The binder covered a patch of SecA, the preprotein translocase subunit from Bacteroidota, where a helix lies beside several strands and a lysine-bearing loop. The surface mixes aromatic side chains with charges of both signs.

Target sequence: MLENSCYCCSGKAFEICCQPFLRGNRTPLIPEELMRSRYTAYVLANVDYLLETTLPSKRELYSRREIERWAKNSHWQKLEIIETEENIVMFKAYYRDKKLRPFVHYERSVFEQQEGKWYYADGTIIE

Starting sequence of the 70-residue minibinder: SRRAVIRLVLELLRRPEFYHIYQAARELMRAGGSDEEIERELRDDLSDFFDDDELDEIVEAFLEVLRERN

All structures and effects described here came from prediction, and real binding may differ. Each candidate was compared with the reference, the best design up to that point.

The first candidate combined E17→D and R40→A. Binder E17, at the start of helix 2, lay against target W70 and near the like charge of target E66, while R40, in helix 3, had no lasting contact. Predicted binding was stronger, and both changes entered the reference. D17 still touched W70 without crowding E66, although binder E41 lost its salt bridge to target K99. The shorter side chain may have eased repulsion, but neither change was tested alone.

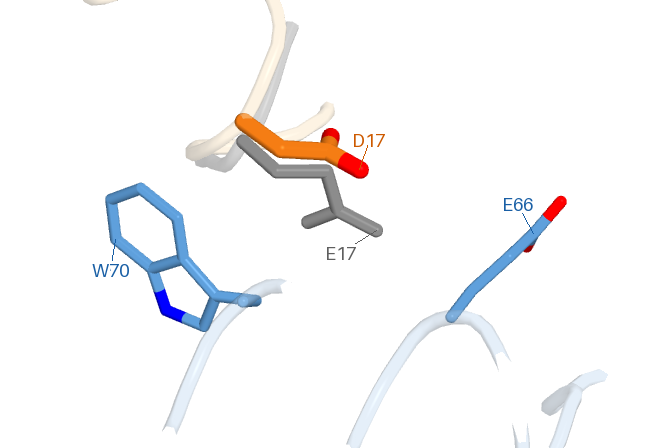
E17→D beside target E66 and W70, with the old side chain in gray, the new one in orange and target residues in blue. Throughout, dashed lines are the polar contacts of just the one model drawn; the discussion ignores those that don't recur across predictions.

E41→H replaced a helix 3 glutamate that formed a salt bridge with target R101. The predicted loss was large, and the binder could no longer be placed reliably. A mostly neutral histidine was probably a poor partner for the arginine.

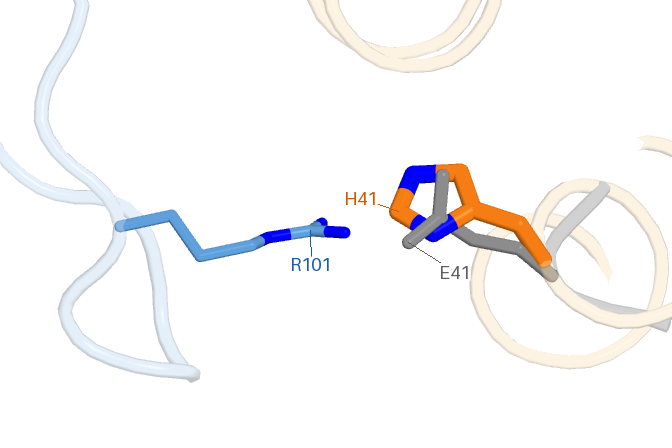
E41→H near target R101.

Further along helix 3, D48→T removed an aspartate paired with target K98. Predicted binding hardly moved, and D48 stayed. The threonine only grazed target R69, and binder D45 lost target R101, but E41 regained K99. The charged contacts here seemed able to trade partners.

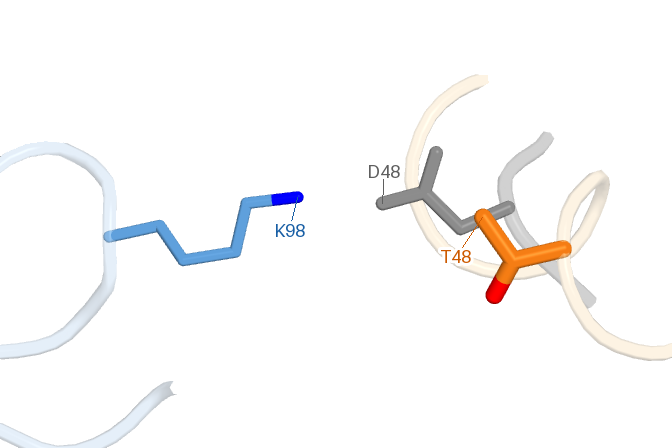
D48→T near target K98.

The next candidate carried Y19→N and D45→L. Binder Y19, in helix 2, rested on target I125 and E127, and D45, in helix 3, bridged target K99 and R101. The modelled interaction became much weaker. No dependable pose emerged, and the loss could have come from removing the ring, the charge or both.

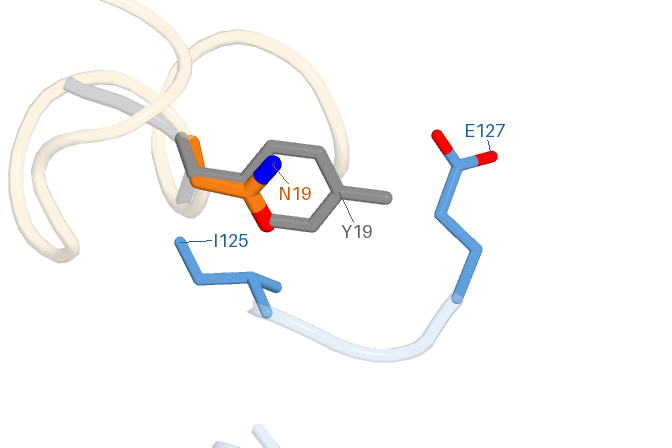
Y19→N near target I125 and E127, with the variant laid onto the earlier design's pose.

D44→W came together with R69→K. Binder D44, in helix 3, paired with target K99, and the binder's own R69, in helix 4, paired with target E127. The predicted effect was neutral, and neither change was kept. Both new residues merely brushed the old partners, and binder D45 lost its salt bridges while E41 recovered K99. These pairings appeared dispensable in this combination.

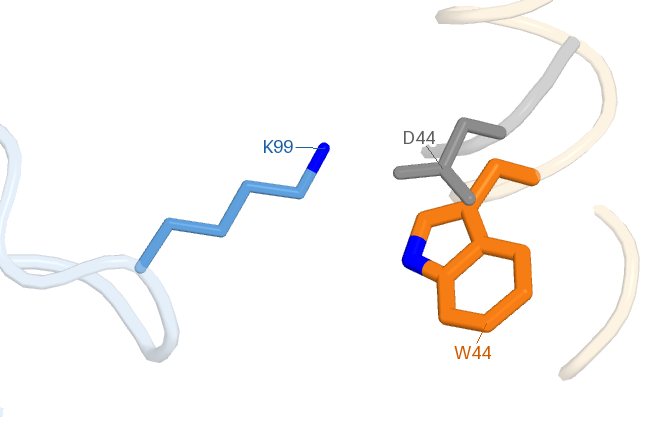
D44→W near target K99.

F49→Y added a hydroxyl to a helix 3 ring that lay against target R69. This brought a predicted gain, and the candidate became the reference. Y49 kept the same partner, so the contacts did not explain the gain, though a more polar ring may suit such a charged neighborhood.

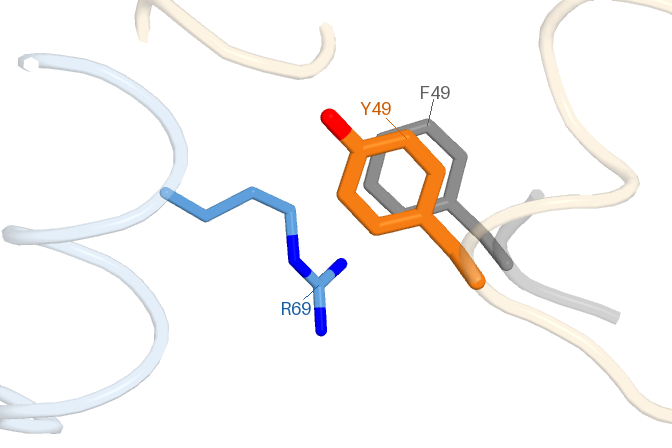
F49→Y beside target R69.

In helix 2, R26→F replaced an arginine that formed a salt bridge with target E127. The change was expected to hurt. The phenylalanine found no stable partner, so a charge pair had apparently been given up for nothing.

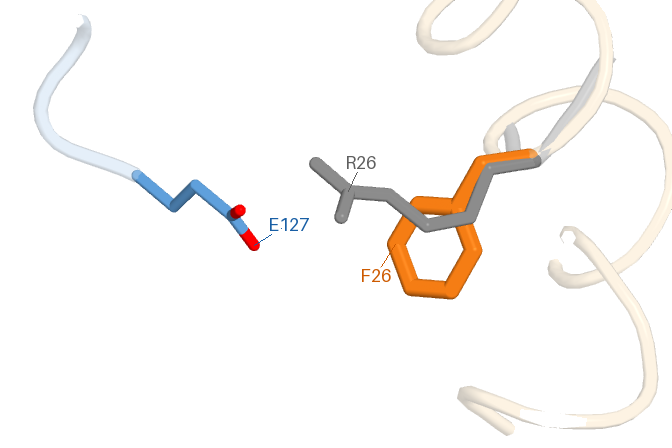
R26→F near target E127.

Y19→R exchanged the binder ring that touched target I125 and hydrogen-bonded to E127 for a flexible positive side chain. Predicted binding was far weaker. The binder's position became uncertain, suggesting that a charge complementary to E127 was not by itself a substitute for the ring.

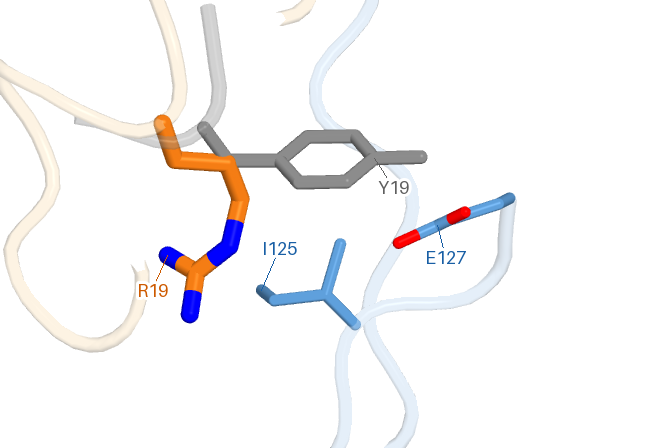
Y19→R near target I125 and E127.

E41→S put a small, neutral residue in place of the glutamate paired with target R101. The predicted effect was negative. Serine scarcely reached R101 and binder D48 lost target K98, although binder H20 gained contact with target Y95. Together with the histidine result, this suggested that position 41 needed its negative charge.

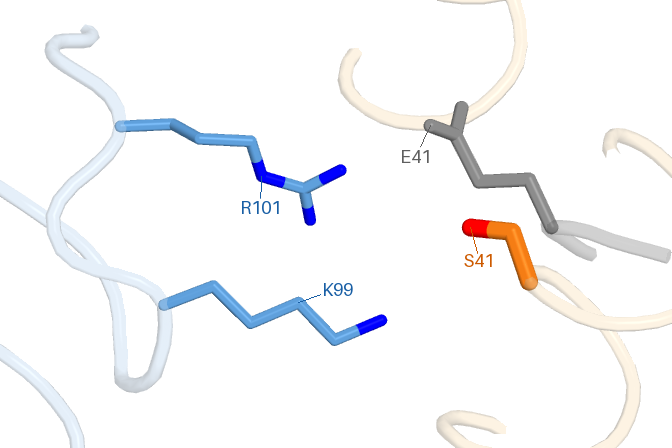
E41→S near target K99 and R101.

H20→N altered a helix 2 residue lying against target D97 and F103. A large predicted loss followed. The asparagine still touched F103 and hydrogen-bonded to target Y95, while binder A24 met target R101 and binder Q23 left F103. An amide could evidently supply a hydrogen bond, but probably not the broad face of the histidine ring.

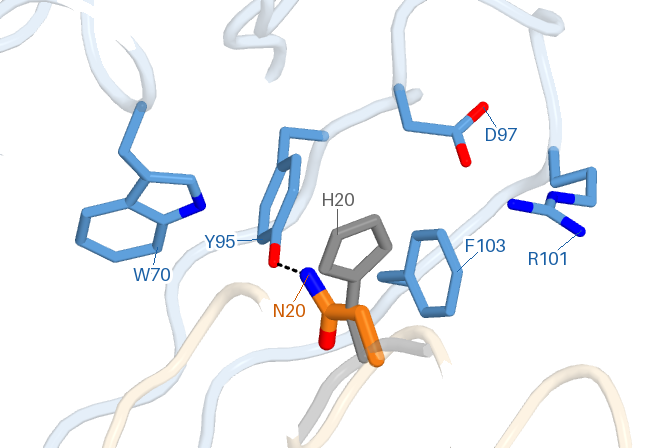
H20→N among target Y95, D97, R101 and F103.

With Y19→E, an acid replaced the tyrosine that met target I125 and E127. The modelled interaction weakened sharply, leaving no trustworthy pose. Glutamate would both remove the ring and bring a like charge toward E127.

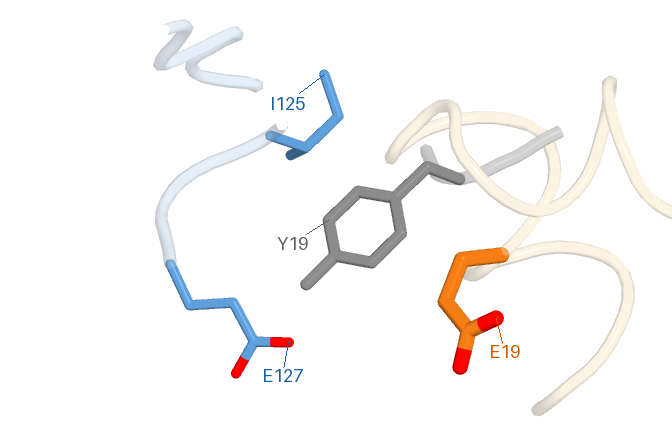
Y19→E near target I125 and E127.

Another candidate paired Y19→F with R69→D. Binder Y19 was hydrogen-bonded to target E127, which binder R69 by then only skimmed. Predicted binding was weaker. F19 still lay on I125 and E127 but lacked the hydrogen bond, and D69 made no lasting contact. Either the missing hydroxyl or the added negative charge could have been responsible.

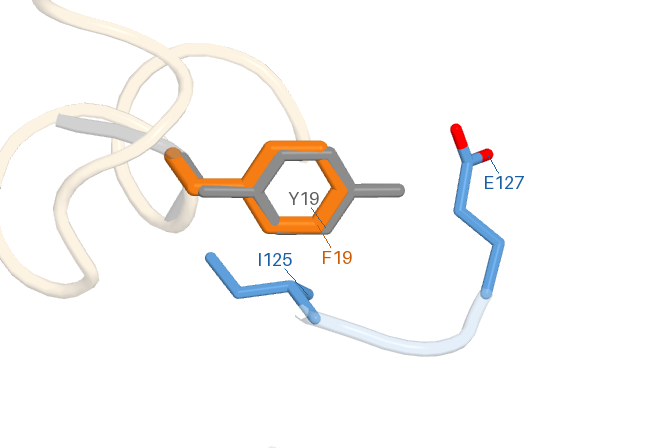
Y19→F beside target I125 and E127.

Y49→Q removed the binder ring resting on target R69. This was expected to hurt considerably. Glutamine made only a glancing contact with target E66. Since both phenylalanine and tyrosine had held R69, an aromatic face seemed to matter more than polarity alone.

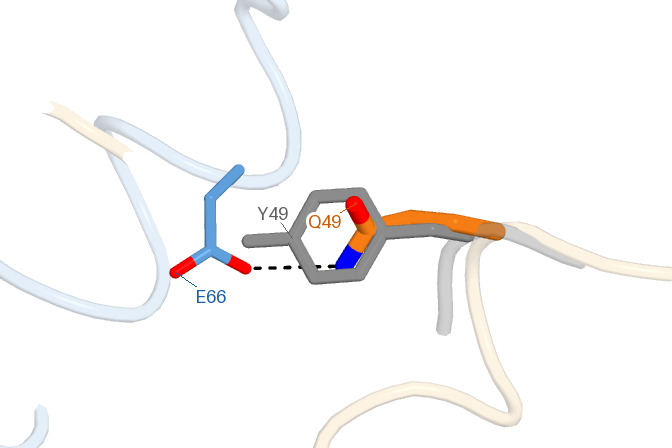
Y49→Q near target E66, with the old binder laid onto the new pose.

In the loop before helix 2, R15→Q neutralized an arginine paired with target E66. The result was a predicted loss. Q15 lay just within reach of E66 and I125, and such light contact probably could not replace the salt bridge.

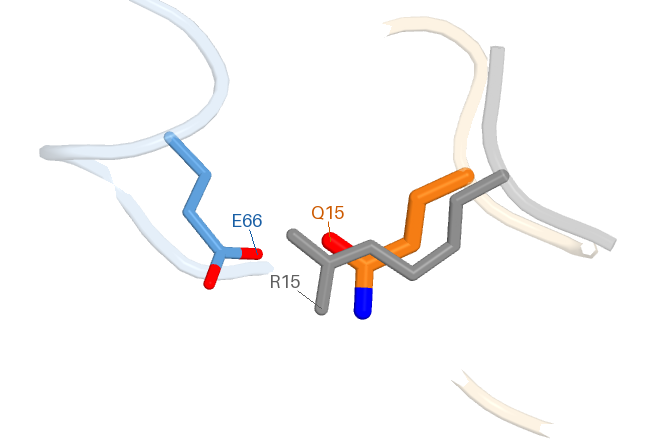
R15→Q near target E66.

Y19→R was then tried alongside D17→N. Binder D17 touched target W70, and Y19 met target I125 and E127. Predicted binding was essentially unchanged, and the reference stood. N17 stayed on W70, while R19 lay on I125 and took over the E127 salt bridge from binder R26. Binder R15 hydrogen-bonded to the backbone of target L61, F18 reached target E66 and H20 bonded to target Y95, as Q23 and A24 left target F103. Because Y19→R alone had fared so poorly, D17→N appeared to compensate, perhaps by removing a negative charge near E66.

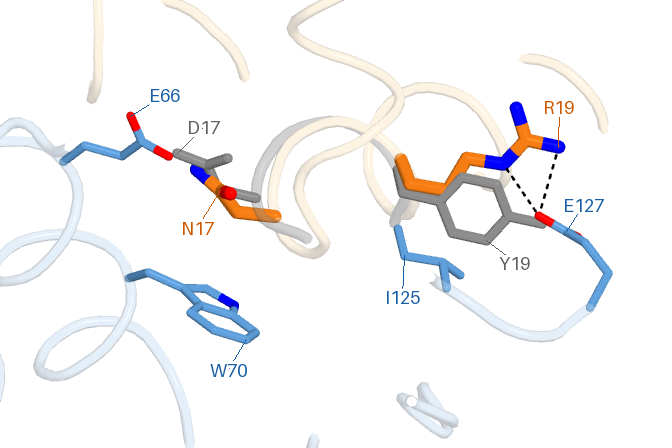
Y19→R and D17→N among target E66, W70, I125 and E127.

D17→P placed a proline where the aspartate had touched target W70. The predicted gain was large, and this candidate became the reference. P17 lay against W70, binder F18 met target E66, and H20 both touched and hydrogen-bonded to target Y95. Binder Q23 and A24 left target F103, and R26 released target E127. Proline is uncharged, sits well against aromatic rings and fits the first turn of a helix, any of which may have helped. Similar shifts had accompanied N17, consistent with a benefit from losing the charge.

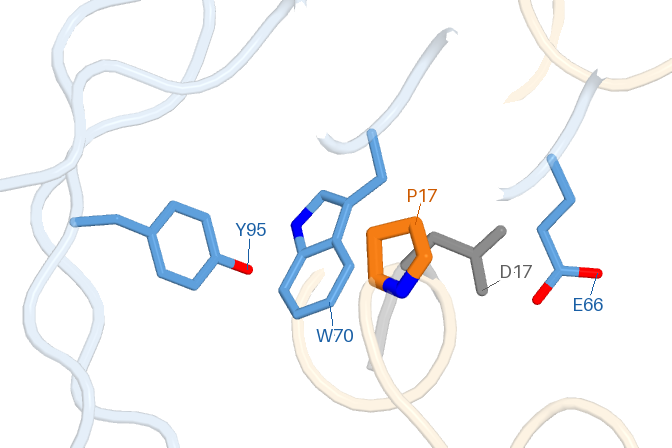
D17→P among target E66, W70 and Y95.

In helix 1, L13→K replaced a leucine that made only faint contact with target I125. The modelled interaction was about as strong as before, and L13 was retained. The lysine had no persistent partner, as might be expected at the rim of an interface. Binder P16 reached I125, and H20 switched its hydrogen bond from target Y95 to H105.

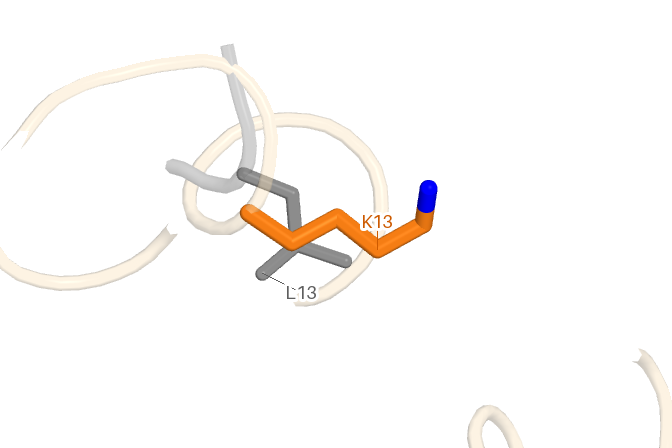
L13→K, with no target residue close enough to be drawn.

H20→M was combined with D51→P. Binder H20 bonded to target Y95 and lay against Y95, F103 and H105, while D51, in the loop after helix 3, paired with target R65. The predicted effect was negative. M20 kept F103 and H105 but lost Y95, and P51 hardly touched R65, although binder P16 reached target I125. Each change removed a polar interaction, so the loss could not be assigned to one.

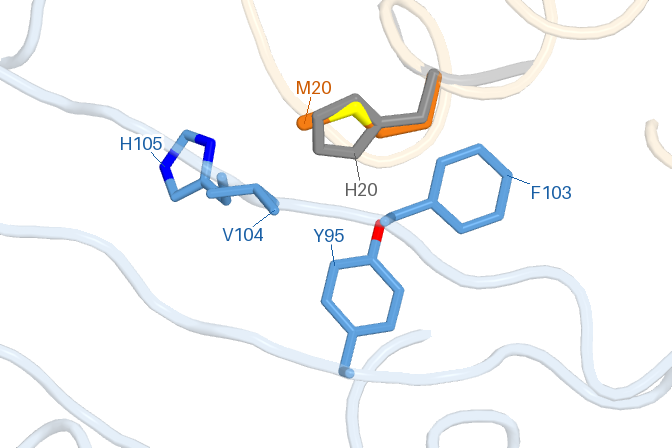
H20→M among target Y95, F103, V104 and H105.

The best design overall was the D17→P candidate, which differed from the start by E17→P, R40→A and F49→Y. Its predicted binding was far stronger than that of the starting design, and its interface was modelled with confidence.

Final sequence: SRRAVIRLVLELLRRPPFYHIYQAARELMRAGGSDEEIEAELRDDLSDYFDDDELDEIVEAFLEVLRERN

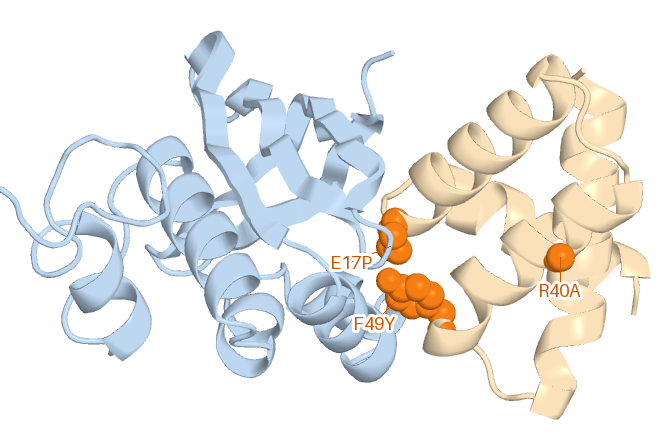
The final complex, with the target in pale blue, the binder in pale orange and the side chains that differ from the start as orange spheres.

The predictions favored a binder that set rings against the target's aromatic and nonpolar side chains and surrounded them with matching charges. Binder P16 and P17 covered target W70, with proline preferred to an acid at position 17. Position 19 did best with tyrosine against target I125 and E127, arginine being tolerated only alongside N17. Position 20 favored histidine among target Y95, F103 and H105, and position 49 favored an aromatic residue, preferably tyrosine, against target E66, R69 and W70.

Among the charges, the predictions favored arginine at binder position 15 for target E66 and glutamate at 41 for target R101. Binder D44, D45, D48 and D51 faced the other basic residues of the site, though positions 44 and 48 tolerated substitution, as did 13. Arginine was preferred to phenylalanine at 26, even though its salt bridge was absent from the final model. The changes to avoid were those that put an acid near target E66 or E127, neutralized position 15 or 41, or traded an interface ring for a small polar side chain.